The target, a death-on-curing family toxin from a type II toxin-antitoxin system of Methanoregula sp.: MSDLSVERVVVIHNDIIEEYGGERGVRDLATIENLIYYRLDCKGTIFYKASIVLHSICTEHPFIDGNKRTAFVVADNLLKDGGYCIQTSNDEVVKFMLEVAQYTHTIASVEKWIKENAFLQTA

The starting nanobody: QVQLVESGGGLVQPGRSLRLSCAASGYPFGFYRMAWYRQAPGKQRELVASITGNGSTKYADSVKGRFTISRDNGKNTVYLQMNSLKPEDTAVYYCNVGFFGYWGQGTQVTVSS

A model of the two together, with the target as the first chain:
Amino acid sequence: MSDLSVERVVVIHNDIIEEYGGERGVRDLATIENLIYYRLDCKGTIFYKASIVLHSICTEHPFIDGNKRTAFVVADNLLKDGGYCIQTSNDEVVKFMLEVAQYTHTIASVEKWIKENAFLQTA
Amino acid sequence: QVQLVESGGGLVQPGRSLRLSCAASGYPFGFYRMAWYRQAPGKQRELVASITGNGSTKYADSVKGRFTISRDNGKNTVYLQMNSLKPEDTAVYYCNVGFFGYWGQGTQVTVSS
Repeated sequence: MSDLSVERVVVIHNDIIEEYGGERGVRDLATIENLIYYRLDCKGTIFYKASIVLHSICTEHPFIDGNKRTAFVVADNLLKDGGYCIQTSNDEVVKFMLEVAQYTHTIASVEKWIKENAFLQTA
Repeated sequence: QVQLVESGGGLVQPGRSLRLSCAASGYPFGFYRMAWYRQAPGKQRELVASITGNGSTKYADSVKGRFTISRDNGKNTVYLQMNSLKPEDTAVYYCNVGFFGYWGQGTQVTVSS
């Protein structure tokens, strides 16, 4: 079982900034710590936990830049640790992440989208 | 699964131009840096140009001012515009997404009289 940690989230953010561009940096470390230590300490499937991660980072903006892209990649990494990956078109990913960033999704609707687009990692 | 397919190579005379394209699929293309590399016979593969997801570019010194990398995130395609071609530019050109470690098959560019 892979561990999602504050450090791993920050490393993923740094990678995203290197790959996409923008300003590296944590704006609100406490938001990341609360996500990792308290909000994910819950009963639920990997899909539910990924939805919390994706929604929280995307809407609460713990980073200076790259919150949408970081949110997606962290959630996808959590799913991969559980044996799943998101498989849908690049355009659908971009569209969905913009919708989440515009506060048009709840944690429940993010979970639904994840379940519809996540598949067992077989090759 | 990641796929990268290059096109646009060919045989041209010195001083002429070519435009290479690389069609990408299987990942969120707009998130990740793309690069063109080239490999001449008997030489190591070298970076030619790279472009971040948001459009920041870097170039090898040997091609600055002559080559332009660009991308269209709506078409999942990266381009290399190669102007003022020299015989020294002769190589197989490869499209690359370094984060995932994937390479295209390559496209041959030959510059000779």

The site is mostly helical. It includes the target's acidic D15, E18 and E19, the adjoining Y20, a patch around R69, F72 and V73, and N90. Numbering runs sequentially along each chain, without an antibody scheme. All structures and binding effects here are computed, and none is measured. Each candidate makes two changes to the template, the best nanobody so far.

Are F31A and Y32H, both in CDR1, an upgrade for binding? No, they are a large predicted downgrade, with no reliable pose. In the template, F31 rests on target R69, F72 and V73, and Y32 on target E19. Alanine removes a whole ring and histidine is smaller and more polar than tyrosine, so lost packing is a plausible cause.

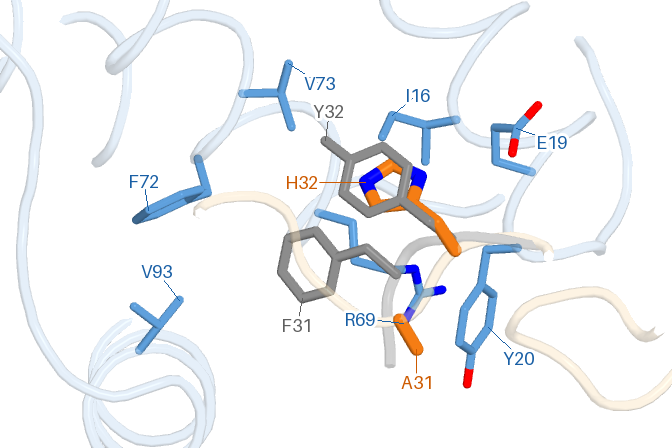
F31A and Y32H are overlaid on the template pose near target E19, R69 and F72, with old side chains gray, new ones orange and target residues blue. The close-ups each come from a single predicted structure, whose polar contacts are dashed; the description keeps to bonds found in a majority of the models.

Do G30S in CDR1 and G53K in CDR2 make a stronger binder, a weaker one, or no difference? A much weaker one is predicted, and its placement is uncertain. G30 only grazes target Y20 and N90, but G53 hydrogen-bonds backbone to backbone with target E19 and Y20. So close an approach may leave no room for lysine.

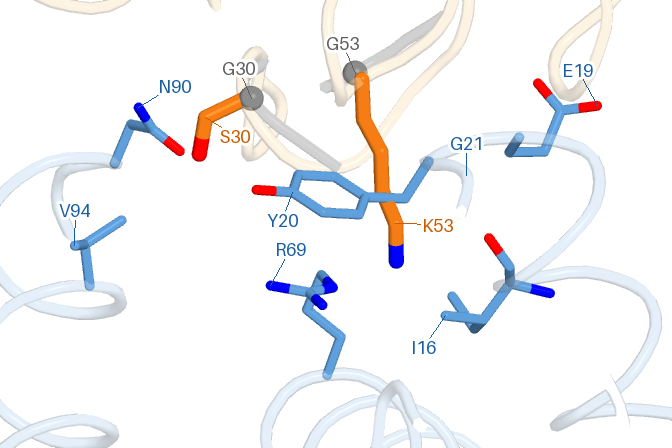
G53K and G30S are overlaid near target E19, Y20 and N90.

Would R33K in CDR1 and G53S be worth keeping? No, modelled binding declines sharply and no dependable pose remains. R33 forms a salt bridge with target E18 and hydrogen-bonds to E18 and E19. Lysine keeps the charge but offers fewer hydrogen bonds, while serine may crowd the backbone contact at 53.

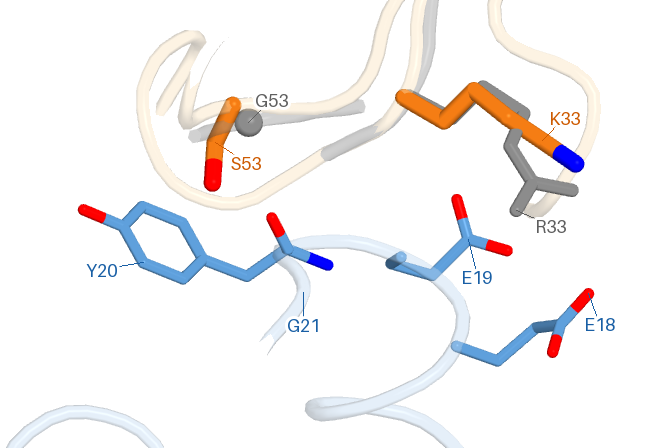
R33K and G53S are overlaid near target E18, E19 and Y20.

Is complex formation favoured by G53K together with F99R in CDR3? It is strongly disfavoured in the prediction, which settles on no clear complex. F99 lies against target D15 and E19. Arginine might seem to suit those acids, but it gives up the ring, and the accompanying G53K obscures its effect.

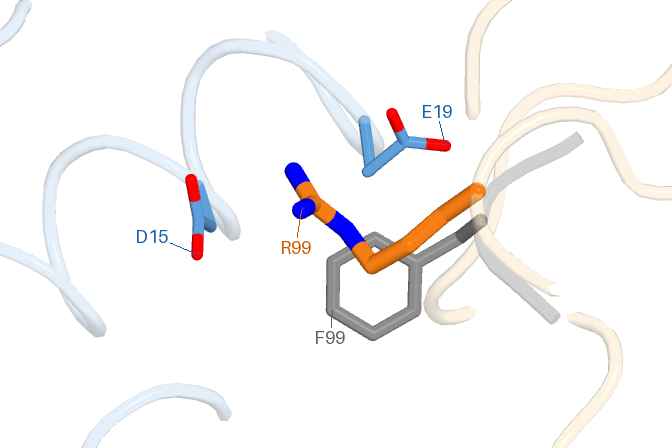
F99R is overlaid near target D15 and E19.

Is F29Y in CDR1, paired with G53A, an upgrade? No, it is a steep predicted downgrade without a credible pose. F29 bonds to target N90 through its backbone, which tyrosine could also do. Suspicion therefore falls on position 53, where even a methyl group may disturb the fit.

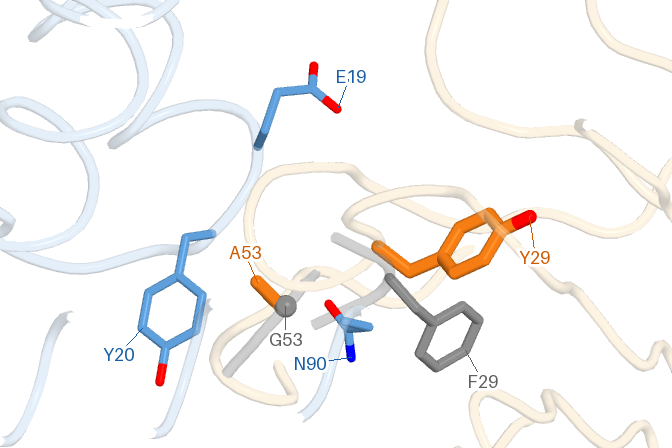
G53A and F29Y are overlaid near target E19, Y20 and N90.

Where do F29Y and Y32F belong: stronger, weaker or unchanged? Stronger, as predicted, and this candidate becomes the template. F32 keeps the contact with target E19 and adds I16, a nonpolar neighbour that may prefer a ring without a hydroxyl. Y29 loses the hydrogen bond to target N90. Elsewhere, the binder's Y27 gains a hydrogen bond to target D76 and G26 one to target T88, while F31 leaves target V73.

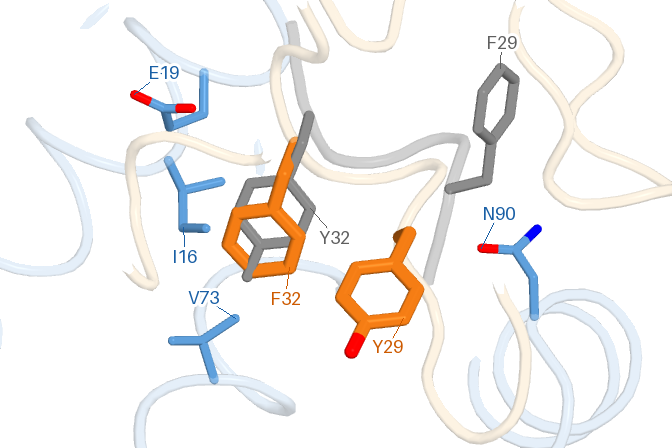
Y32F and F29Y are shown with target I16, E19, V73 and N90.

Would T52A and N54M, both in CDR2, be worth adopting? No, expected binding falls heavily and the pose becomes doubtful. T52 only brushes target E18, E19 and Y20, whereas N54 lies against Y20 and bonds to its backbone. Asparagine often stabilizes tight turns, a role methionine may fill poorly.

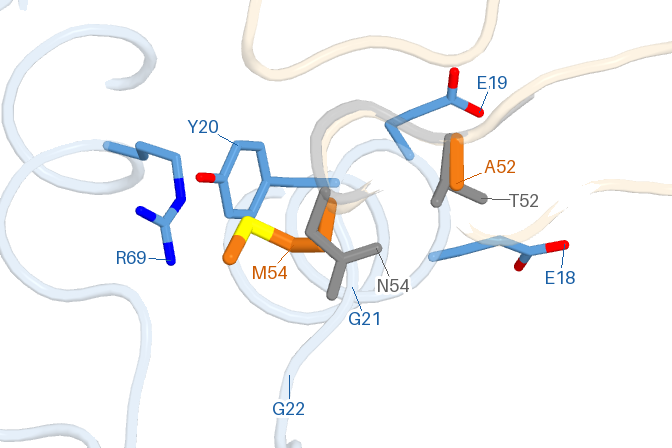
N54M and T52A are overlaid near target E19, Y20 and G21.

Do N54V and the CDR3 change F100E favour the complex? They strongly disfavour it in the model, leaving no trustworthy arrangement. Branched valine may strain the loop that meets target Y20. F100 has only slight contact with target K80, and any attraction between glutamate and that lysine fails to rescue the pair.

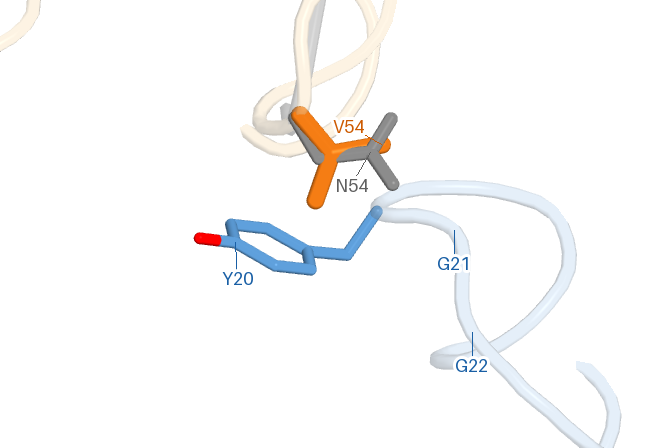
N54V is overlaid near target Y20, G21 and G22.

Are R33I and T52K an upgrade? No, the predicted downgrade is large, and the binder cannot be placed reliably. In this template R33 forms its salt bridge with target E19, which isoleucine cannot do. Lysine at 52 brings a positive charge near the same acids but apparently cannot compensate.

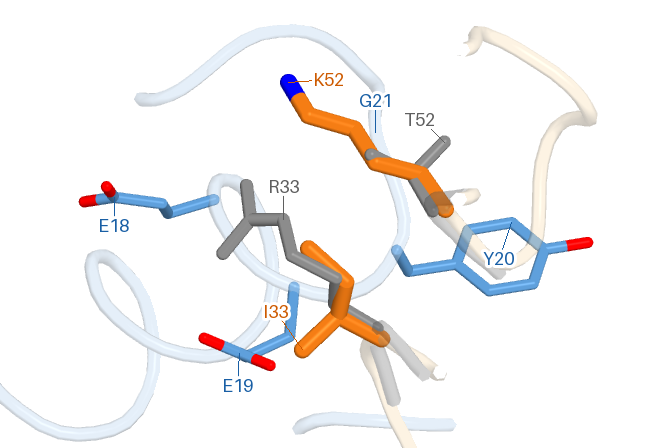
R33I and T52K are overlaid near target E18, E19 and Y20.

Do T52L and F99Y give a stronger, weaker or unchanged binder? A stronger predicted binder, and both carry forward. Leucine rests on target E19 and Y20, which threonine scarcely reached, suggesting a better-filled gap. Y99 keeps the ring against target D15 and E19. The binder's F31 gains target Y20, and its Y29 and N73 engage target N90, although the backbone bonds to target T88 and the P28 contact with target F72 are lost.

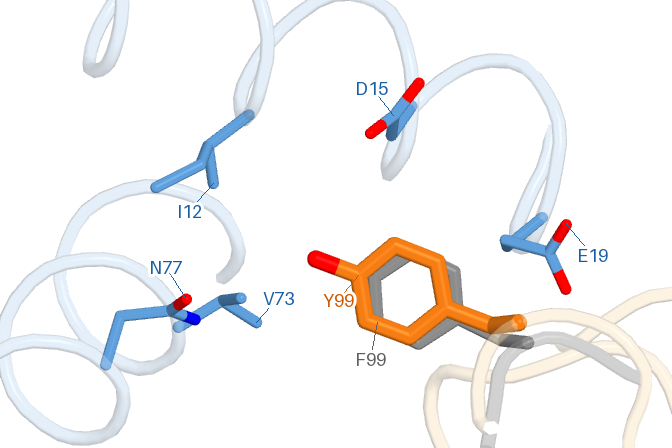
F99Y is shown with target D15, E19 and N77.

Would F31Y and L52V be worth keeping? No, computed binding drops steeply, with no convincing pose. F31 sits among target Y20, R69, F72 and V93, where an added hydroxyl may not fit. Valine is shorter than leucine and may lose its hold on target E19 and Y20.

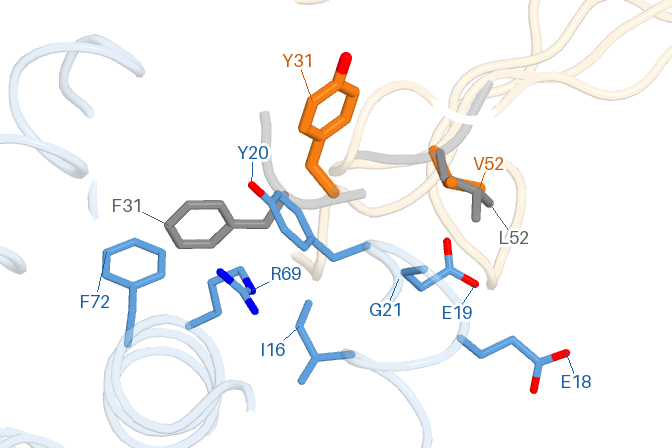
F31Y and L52V are overlaid near target E19, Y20, R69 and F72.

Is the complex favoured or disfavoured by G26P and Y29F in CDR1? Favoured, by prediction, so the template takes both. Proline lies against target Q87, which glycine hardly touched, and may also stiffen the loop. Position 29 returns to its starting phenylalanine and keeps its backbone bond to target N90.

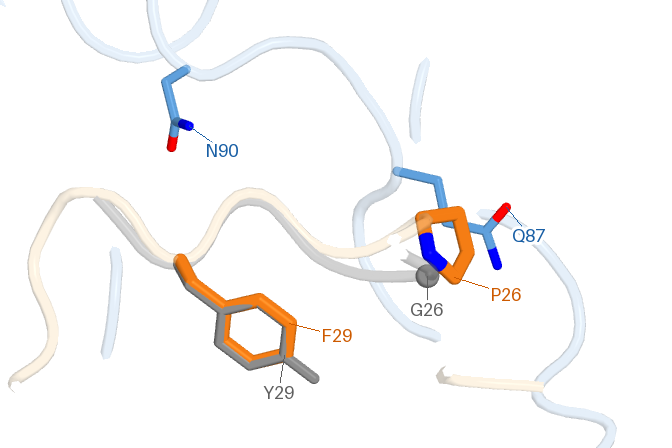
G26P and Y29F are shown with target Q87 and N90.

Are G30A and N54E an upgrade? No, they are a predicted downgrade. A30 keeps the backbone bond to target N90 and adds packing there, and the binder's R33 gains a bond to the backbone of target E18. E54 keeps its backbone pairing with target Y20 but loses asparagine's side-chain hydrogen bond. That loss, or extra negative charge near an acidic stretch, may outweigh the gains.

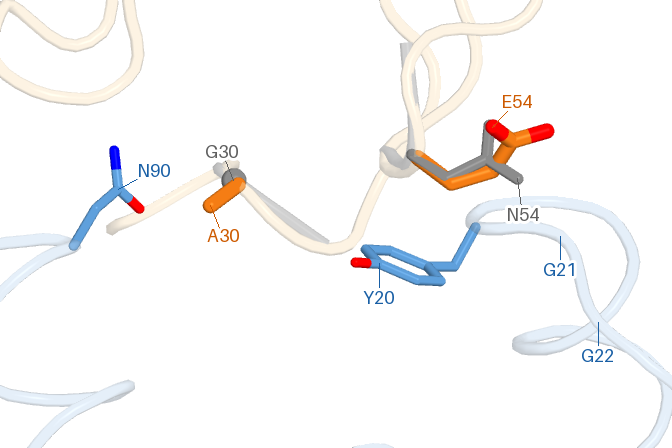
N54E and G30A are shown with target Y20, G21 and N90.

Which bin suits F29H and N54Y: stronger, weaker or unchanged? Much weaker, as modelled, with the pose unresolved. Histidine could in principle keep the backbone bond to target N90. Tyrosine is much bulkier than asparagine and may be unable to reproduce its two bonds to the backbone of target Y20.

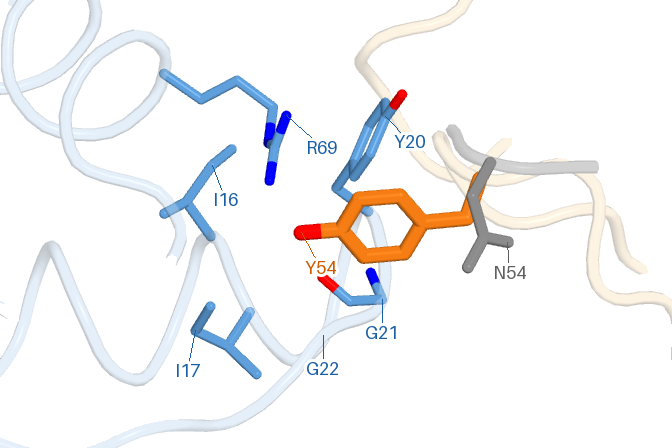
N54Y is overlaid near target Y20, G21 and G22.

Would L52S and Y99W be worth adopting? No, predicted binding declines greatly and no firm pose emerges. Serine gives up the nonpolar bulk that meets target E19 and Y20. Tryptophan may be too large for the spot beside target D15 and E19, and either could be responsible.

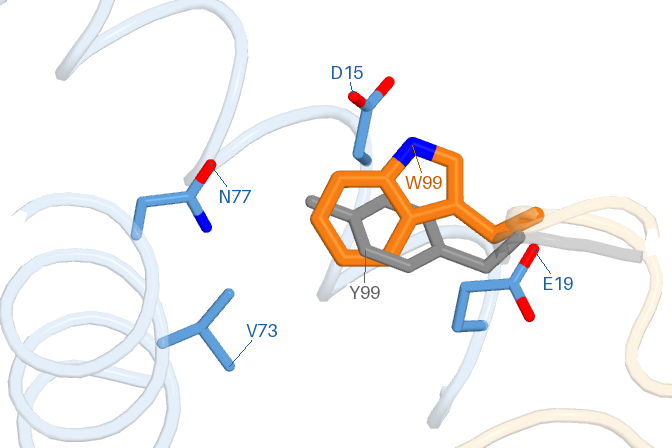
Y99W is overlaid near target D15 and E19.

Do F32Y and L52I favour complex formation? They heavily disfavour it in the prediction, and the binding mode is uncertain. F32 touches target I16, E19 and V73, while L52 covers E19 and Y20. Isoleucine branches nearer the backbone and may fit differently. Since the starting design accommodates Y32, these contacts do not readily explain so large a fall.

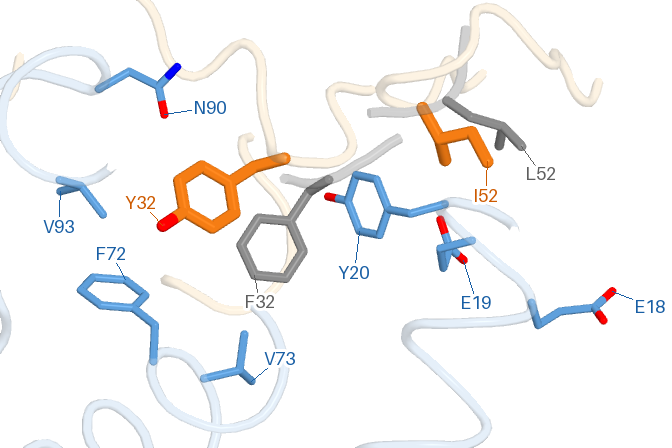
F32Y and L52I are shown with target E19, Y20 and V73.

Are F32W and G53P an upgrade? No, they are a severe predicted downgrade with no dependable placement. Tryptophan may overfill the space by target I16 and V73. Proline restricts the backbone and lacks an amide hydrogen, which could break the bond between G53 and target E19.

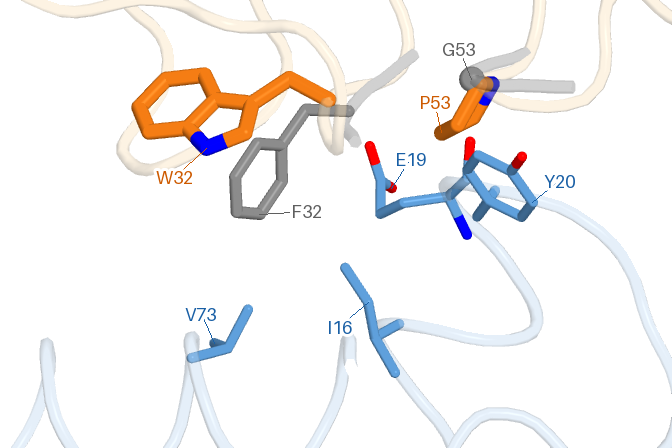
F32W and G53P are overlaid near target I16, E19 and V73.

The best design carries G26P, Y32F, T52L and F99Y. It has a confidently modelled interface and is predicted to bind far better than the start.

Its sequence: QVQLVESGGGLVQPGRSLRLSCAASPYPFGFFRMAWYRQAPGKQRELVASILGNGSTKYADSVKGRFTISRDNGKNTVYLQMNSLKPEDTAVYYCNVGYFGYWGQGTQVTVSS

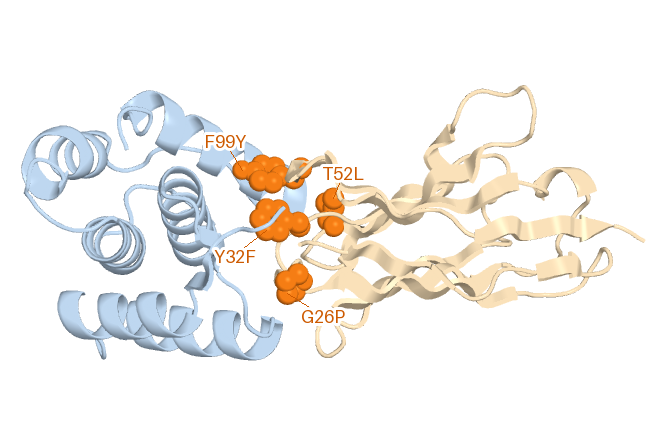
The final complex shows the target in pale blue, the binder in pale orange and side chains that differ from the start as orange spheres.

What does this target want from a binder? The predictions favour a close fit around target E19 and Y20, with arginine at binder position 33 for the salt bridge, leucine at 52 for packing, glycine at 53 for backbone approach and asparagine at 54 for hydrogen bonds. They also favour phenylalanines at 31 and 32 against the patch formed by target I16, F72, V73 and V93, and tyrosine at 99 beside target D15 and E19. Along CDR1, P26 meets target Q87, Y27 bonds to target D76, and the backbone at 29 and 30 holds target N90.

The predictions argue against any side chain at 53, replacing R33 or N54, shortening or rebranching L52, and tryptophan at 32 or 99. Because every change comes with a partner, these preferences are inferred from pairs and do not establish the effect of any single residue.